Mutating a nanobody against a Flavobacterium DUF4907 protein

The surface covered by the binder was a largely helical face of the DUF4907 domain-containing protein from Flavobacterium sp. 9R, where leucines lay among charged and polar side chains. The binder was a nanobody of 123 residues. All structures and binding effects described here were computed, and none was measured.

Target sequence: MIINVLTKNCWQNGQQFLKIKYKNGLPALVFAFFLYACSPKKEYQLETIKVNNGWGYTITLGDKTIIKQTIIPVISKEKSFETEKDALKLGTLVVDKLNHDLSPTITKKDIILLAIKI

Starting nanobody: QVQLQESGGGLVQAGGSLRVSCAASGRTSDILAMAWFRQAPGKEREFLAAMLLVLTAKYGDSVRGRFTISRDYAKNSVDLQLDGLRPEDTAVYYCAASDNPYNVVNLESYEYWGQGTQVTVSS

The two are predicted to dock like this:
């Protein structure tokens, strides 16, 4: 009897074979079952946050905060995002990059393309 | 304030391919997700694919592996490549856009819609 399939790597590894012996006279289908331990796939989650003089965002993976950004990057002064929308726009780009294993580094070009108020 | 215009629909034989395109105009810097849906006669509008900004894509289960979404950020456009087409893919294909990156598979998340482009797949 297959008991648990719990890991995120159950189908990707293919190394975890559970061989189950049948009693005489039972169908052979049960011995083809594989026991896997799989975690659900985790996704980056973006939330905007209110800060003293504006907005920022956090990005979490599972229950772990990966990024907390309270200041607009790449500009010369320390300034928070003027609007929640601007924080959401830049945070969305960072998630987009992280989903593709790219550096979450923001450039001045990114600020211009997203029309972030500075 | 965002306008969407689809193009590239038409008639194609089963097993064939087609590319539908969606051009966005207006305040496009606020768009955080773009998506494709379709609606066959007598059916509900079905999610096909969504693109988060320029890289991250999600696909509906019925089209996974056959359809590919891509976005050309310089042209403010999103395309859907339709491969391995079957007669049951016959539908009006709709482009949608949202200024919100959440719940991109739900049609309720989209504020802006195009008028649709017909795709007809003959057997």
């Amino acid at each position: 009897m297959i008991i648990n399939v719990l890991t995120k790597n159950c189908w990707q590894n293919g190394q975890q074979f559970l061989k189950i012996k049948y009693k005489n006279g039972l169908p052979a289908l049960v011995f083809a079952f594989f026991l896997y331990a799989c975690s659900p796939k985790k996704e980056y989650q973006l939330e905007t946050i209110k800060v003293n003089n504006g907005w920022g965002y956090t990005i979490t993976l599972g229950d772990k905060t990966i990024i907390k950004q309270t200041i607009i990057p790449v500009i010369s002064k320390e300034k928070s995002f003027e609007t929640e929308k601007d924080a959401l726009k830049l945070g969305t780009l960072v998630v987009d990059k992280l989903n593709h294993d790219l550096s979450p580094t923001i450039t001045k070009k990114d600020i211009i393309l997203l029309a972030i108020k500075i | 304030q965002v306008q969407l215009q689809e193009s590239g629909g038409g008639l194609v034989q089963a097993g064939g391919s087609l590319r539908v395109s969606c051009a966005a105009s207006g305040r496009t810097s606020d768009i955080l997700a773009m998506a494709w849906f379709r609606q066959a006669p007598g059916k509900e509008r079905e999610f096909l694919a969504a693109m988060l900004l320029v890289l991250t894509a999600k696909y509906g289960d019925s089209v996974r592996g056959r359809f590919t979404i891509s976005r050309d950020y310089a042209k403010n456009s999103v395309d859907l490549q339709l491969d391995g087409l079957r007669p049951e893919d016959t539908a009006v294909y709709y482009c949608a856009a949202s200024d919100n990156p959440y719940n991109v598979v739900n049609l309720e998340s989209y504020e802006y819609w195009g008028q649709g482009t017909q795709v007809t797949v003959s057997s």

Residues are numbered sequentially along each chain, without an antibody numbering scheme. At the outset, the binder's CDR1 loop lay against target residues K85 to T92, CDR2 ran alongside T92 to H100, and CDR3 reached L46, K85 and L88. Each design was made from the best design so far and compared with it.

The first design carried T56L+Y102W. In CDR2, T56 had hydrogen bonded to the target's D96 and N99, while Y102 in CDR3 had rested on L46 and L88 and bonded to the L46 backbone. This sequence was predicted to bind much more loosely, and it could not be placed reliably on the target. Both mutations removed a hydroxyl and added bulk, either of which may have disturbed the fit.

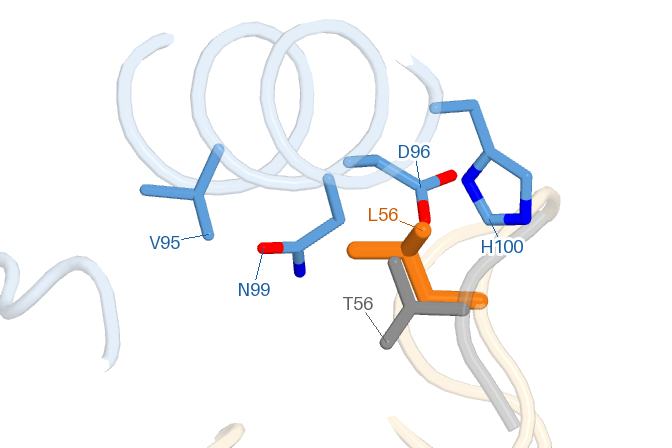
T56L overlaid on the earlier pose near target V95, D96, N99 and H100, with the old side chain gray, the new one orange and target residues blue. Throughout, dashed lines are the polar contacts of just the one model drawn; the text follows the consensus of the predictions, so the two can differ.

The next design was L53I+T56A. L53, in CDR2, had lain against the target's T92 and L93, and T56 had bonded to D96 and N99. Predicted affinity fell sharply, and no dependable binding position emerged. Alanine cannot hydrogen bond through its side chain, and isoleucine branches closer to the backbone than leucine, so either could have contributed.

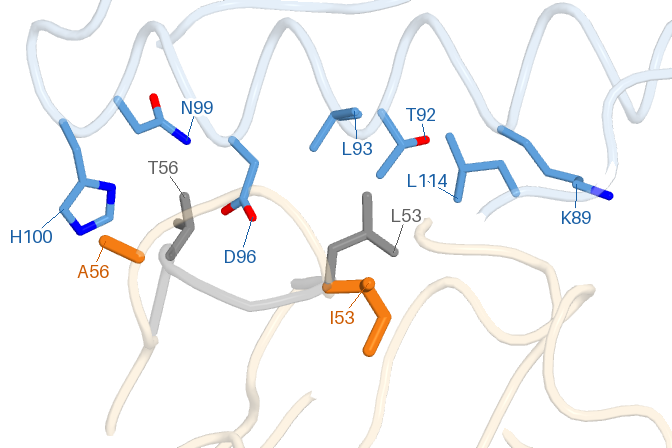
L53I+T56A overlaid on the earlier pose near target T92, L93, D96 and N99.

D30E+L32Q altered CDR1, where D30 had touched the target's K85 and formed a salt bridge with K89, and L32 had sat against L88, K89 and T92. According to the model, the pair likely diminished binding greatly, leaving the arrangement of the complex uncertain. Glutamate kept the charge but lengthened its reach, while glutamine put a polar amide on a patch that probably preferred hydrocarbon.

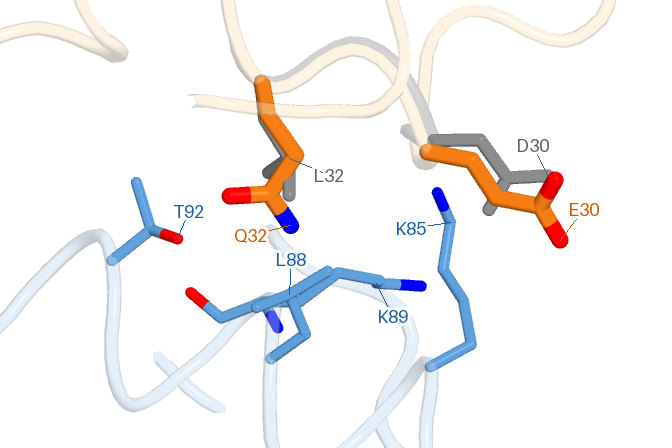
D30E+L32Q overlaid on the earlier pose near target K85, L88, K89 and T92.

L53D+Y102G replaced the leucine beside the target's T92 and L93 and the tyrosine beside L46 and L88. Swapping these in was expected to leave a far weaker binder, and the model found no convincing placement. A charge beside nonpolar groups and the loss of an entire ring were both plausible costs.

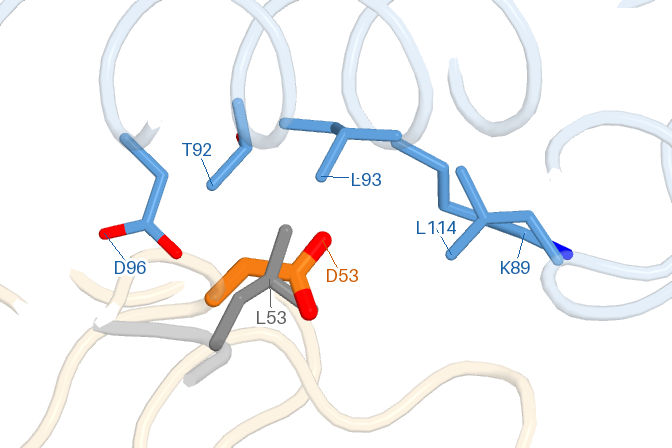
L53D overlaid on the earlier pose near target K89, T92, L93 and D96.

L53R+S98A changed the same leucine along with S98, a CDR3 residue that had no consistent contact with the target. Against the best design so far, this variant lost heavily on predicted affinity and had no trustworthy pose. Arginine may have been too long and polar for the site by the target's L93, although an effect of S98A on loop shape could not be excluded.

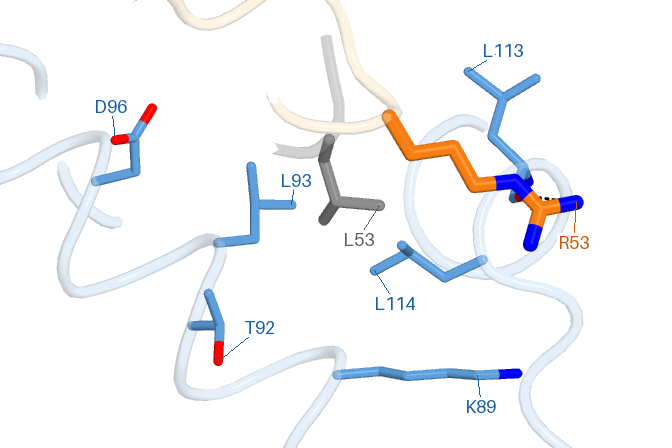
L53R with target K89, T92, L93, D96, L113 and L114.

In L55F+N100Q, the CDR2 leucine had contacted the target's D96 and H100 and bonded to both through its backbone, whereas the binder's N100 in CDR3 had made no lasting contact. This sequence was predicted to bind more tightly and became the best design so far. F55 kept the backbone bonds and additionally reached the target's K97 and L102. Q100 grazed K85 and L88, and the binder's L52 lost contact with T92. The ring's wider coverage might have helped, but its effect could not be separated from that of Q100.

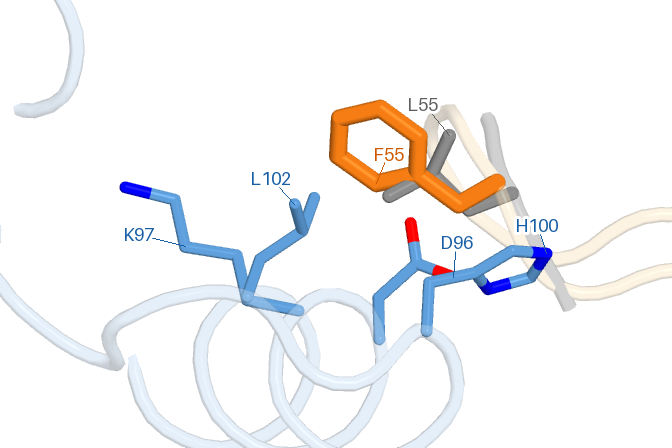
L55F with target D96, K97, H100 and L102.

On this new background, L32M+T56N changed the leucine lying on the target's L88, K89 and T92 and the threonine bonded to D96 and N99. Computed affinity was much lower, with no reliable docking. Methionine is still nonpolar and asparagine still forms hydrogen bonds, which suggested that shape also mattered at one or both sites.

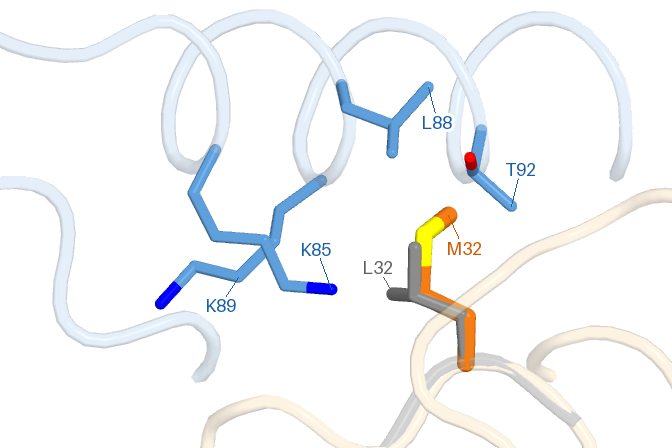
L32M overlaid on the earlier pose near target K85, L88, K89 and T92.

L53I+D99H came next. L53 by then touched the target's L114 as well as T92 and L93, and the binder's D99 in CDR3 held K85 through a salt bridge and a backbone hydrogen bond. The model indicated that binding was likely diminished. I53 no longer reached L114, and H99 gave up K85 and only brushed L88. The binder's D30 gained a salt bridge to K85, apparently too little to offset the losses.

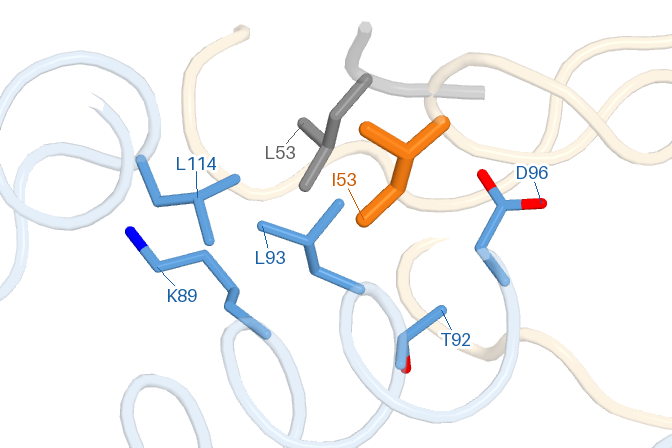
L53I with target K89, T92, L93, D96 and L114.

L53V+F55M trimmed two CDR2 residues, the leucine against the target's T92, L93 and L114 and the phenylalanine against D96, K97, H100 and L102. The substitutions were predicted to make a much weaker binder. V53 retained only T92, while M55 kept the backbone bonds but lost K97. Valine was probably too short to reach the target's leucines, though methionine may have shared in the cost.

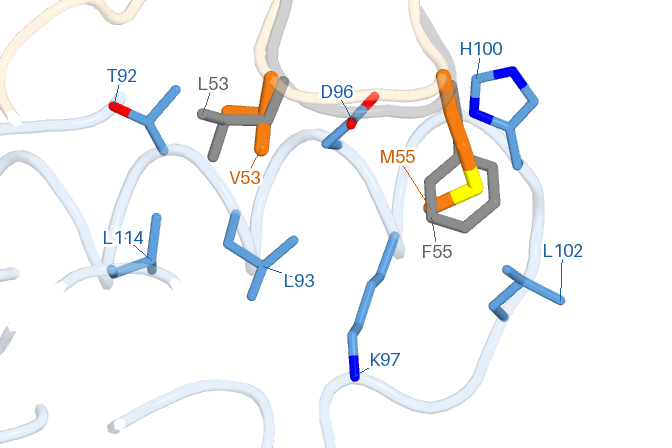
L53V+F55M with target T92, L93, D96, K97, H100, L102 and L114.

D30N+L32H returned to the CDR1 aspartate that engaged the target's K85 and K89 and the leucine beside L88 and T92. The variant lost by a wide margin on computed affinity, and its position was unresolved. Asparagine removed the charge needed for a salt bridge, and histidine brought a polar ring into a largely nonpolar contact.

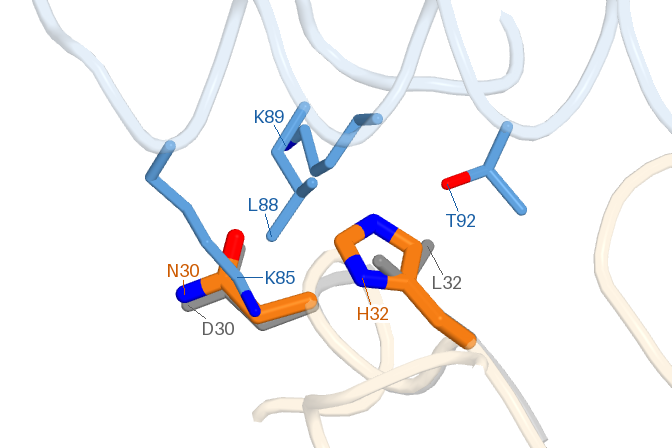
D30N+L32H overlaid on the earlier pose near target K85, L88, K89 and T92.

S29N+L32Y paired another change at that leucine with one at S29, a CDR1 residue that had only skimmed the target's K89, L114 and A115. The sequence was predicted to bind far more loosely, with no credible pose. Tyrosine may have been too large for the space by the target's L88 and T92, and asparagine may have added crowding.

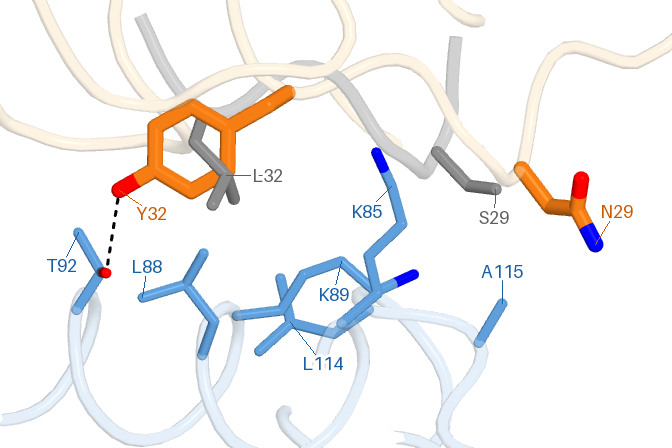
S29N+L32Y with target K85, L88, K89, T92, L114 and A115.

In L53I+Y102M, the leucine had touched the target's T92, L93 and L114, and the tyrosine had rested on I3 and L88 while bonding to the L46 backbone. Modelled affinity dropped steeply, and the placement became unreliable. Since L53I+D99H had kept a defined pose, losing the tyrosine's ring and hydroxyl seemed to have added to the damage.

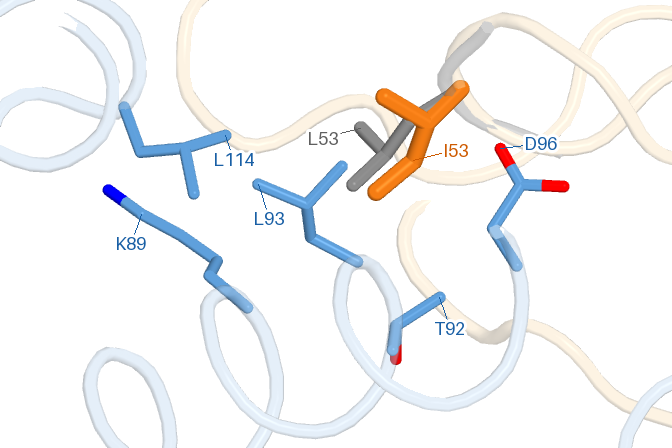
L53I with target K89, T92, L93, D96 and L114.

D30Q+Y102A replaced the aspartate paired with the target's K89 and the same tyrosine by I3, L46 and L88. By the model's account, binding was likely much diminished, and no settled complex was obtained. The loss of either the charge or the aromatic surface could have explained this.

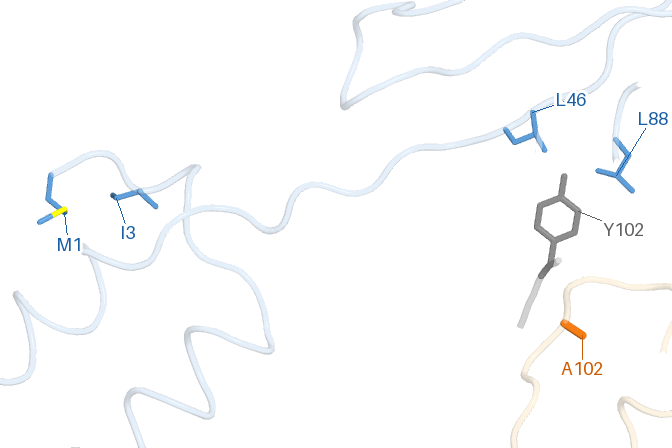
Y102A with target M1, I3, L46 and L88.

D99E+E108P altered CDR3, where D99 had formed a salt bridge and a backbone bond with the target's K85 and E108 had made no regular contact. Introducing the pair gave a stronger predicted binder, which was carried forward. E99 preserved both interactions, and P108 stayed clear of the target, so the contacts did not explain the gain. A better reach to the lysine or a stiffer loop was possible.

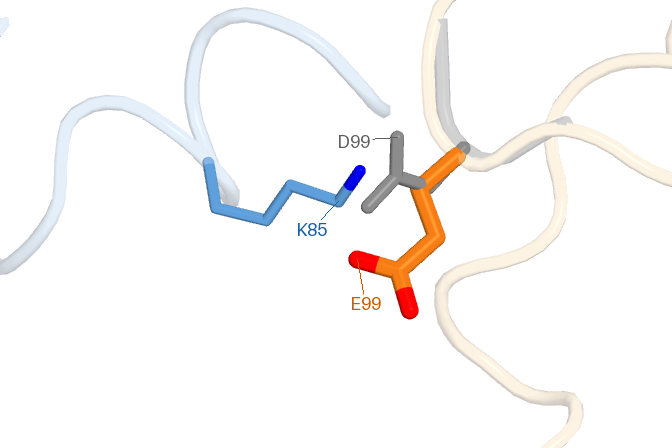
D99E with target K85.

F55A+K58G removed the ring that had covered the target's D96, K97, H100 and L102, together with a CDR2 lysine that had lightly touched E43. This variant won on predicted affinity and became the best design so far. A55 kept the backbone bond to D96 and a contact with H100, and G58 grazed L6. Elsewhere in the binder, L52 met D96, L53 gained a backbone bond to it, and S29 settled against L114, while T56 lost its bond to N99 and E99 its salt bridge. Smaller residues may have let CDR2 reseat around the target's D96, although neither mutation was tested alone.

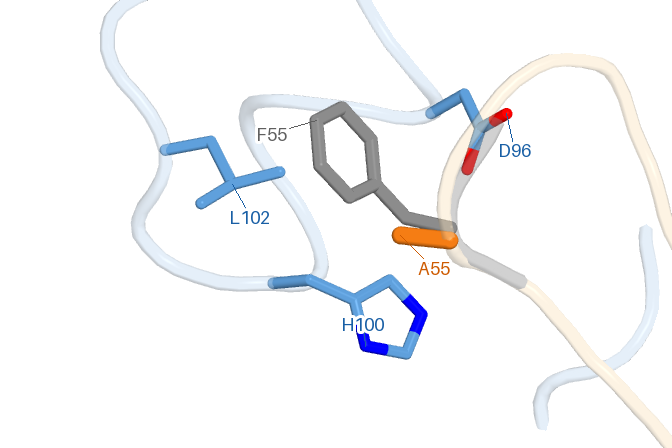
F55A with target D96, H100 and L102, the old binder overlaid on the new pose.

A55F+E99D restored two earlier residues, replacing the alanine by the target's D96 and H100 and the glutamate whose backbone bonded to K85. The sequence was predicted to bind much more loosely and could not be positioned with confidence. Both residues had been tolerated before, so their effects probably depended on context, here the presence of G58 and P108.

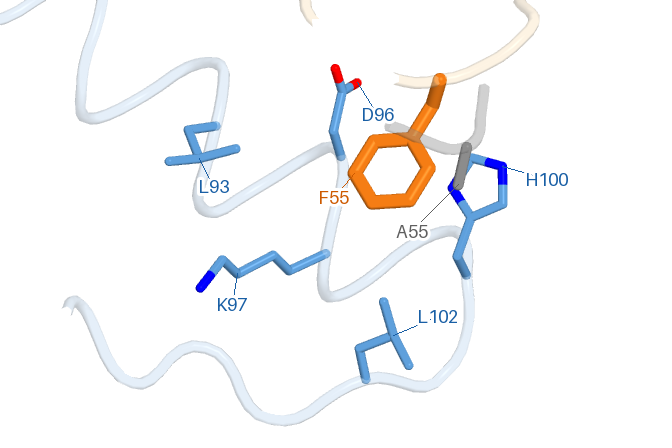
A55F with target L93, D96, K97, H100 and L102.

The best design overall was the one produced by F55A+K58G, which differed from the start by L55A+K58G+D99E+N100Q+E108P. It had a confidently modelled interface and was predicted to bind far better than the starting nanobody.

Final nanobody: QVQLQESGGGLVQAGGSLRVSCAASGRTSDILAMAWFRQAPGKEREFLAAMLLVATAGYGDSVRGRFTISRDYAKNSVDLQLDGLRPEDTAVYYCAASEQPYNVVNLPSYEYWGQGTQVTVSS

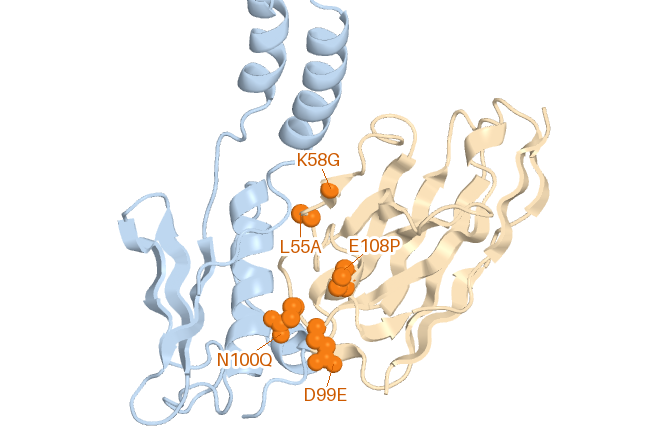
The final complex, with the target pale blue, the binder pale orange and side chains differing from the start shown as orange spheres.

For this target, the predictions favored leucines at binder positions 32 and 53, the first against L88, K89 and T92 and the second against T92, L93 and L114. They favored aspartate at 30 for the target's K85 and K89, and an acidic residue at 99 near K85. The target's D96 gathered backbone bonds from binder residues 53 to 56, with threonine at 56 adding a side-chain bond. Position 55 accepted leucine or phenylalanine earlier, but the best design combined alanine there with glycine at 58. Tyrosine was favored at 102, although its only remaining contact was the target's M1, and the unmutated framework residue Y73 met D110, L113 and L114. Because mutations always came in pairs, these preferences remained inferences. The predictions argued against polar, bulky or reshaped replacements for the two leucines and against replacing D30, T56 or Y102, since every design that made such a change fared worse.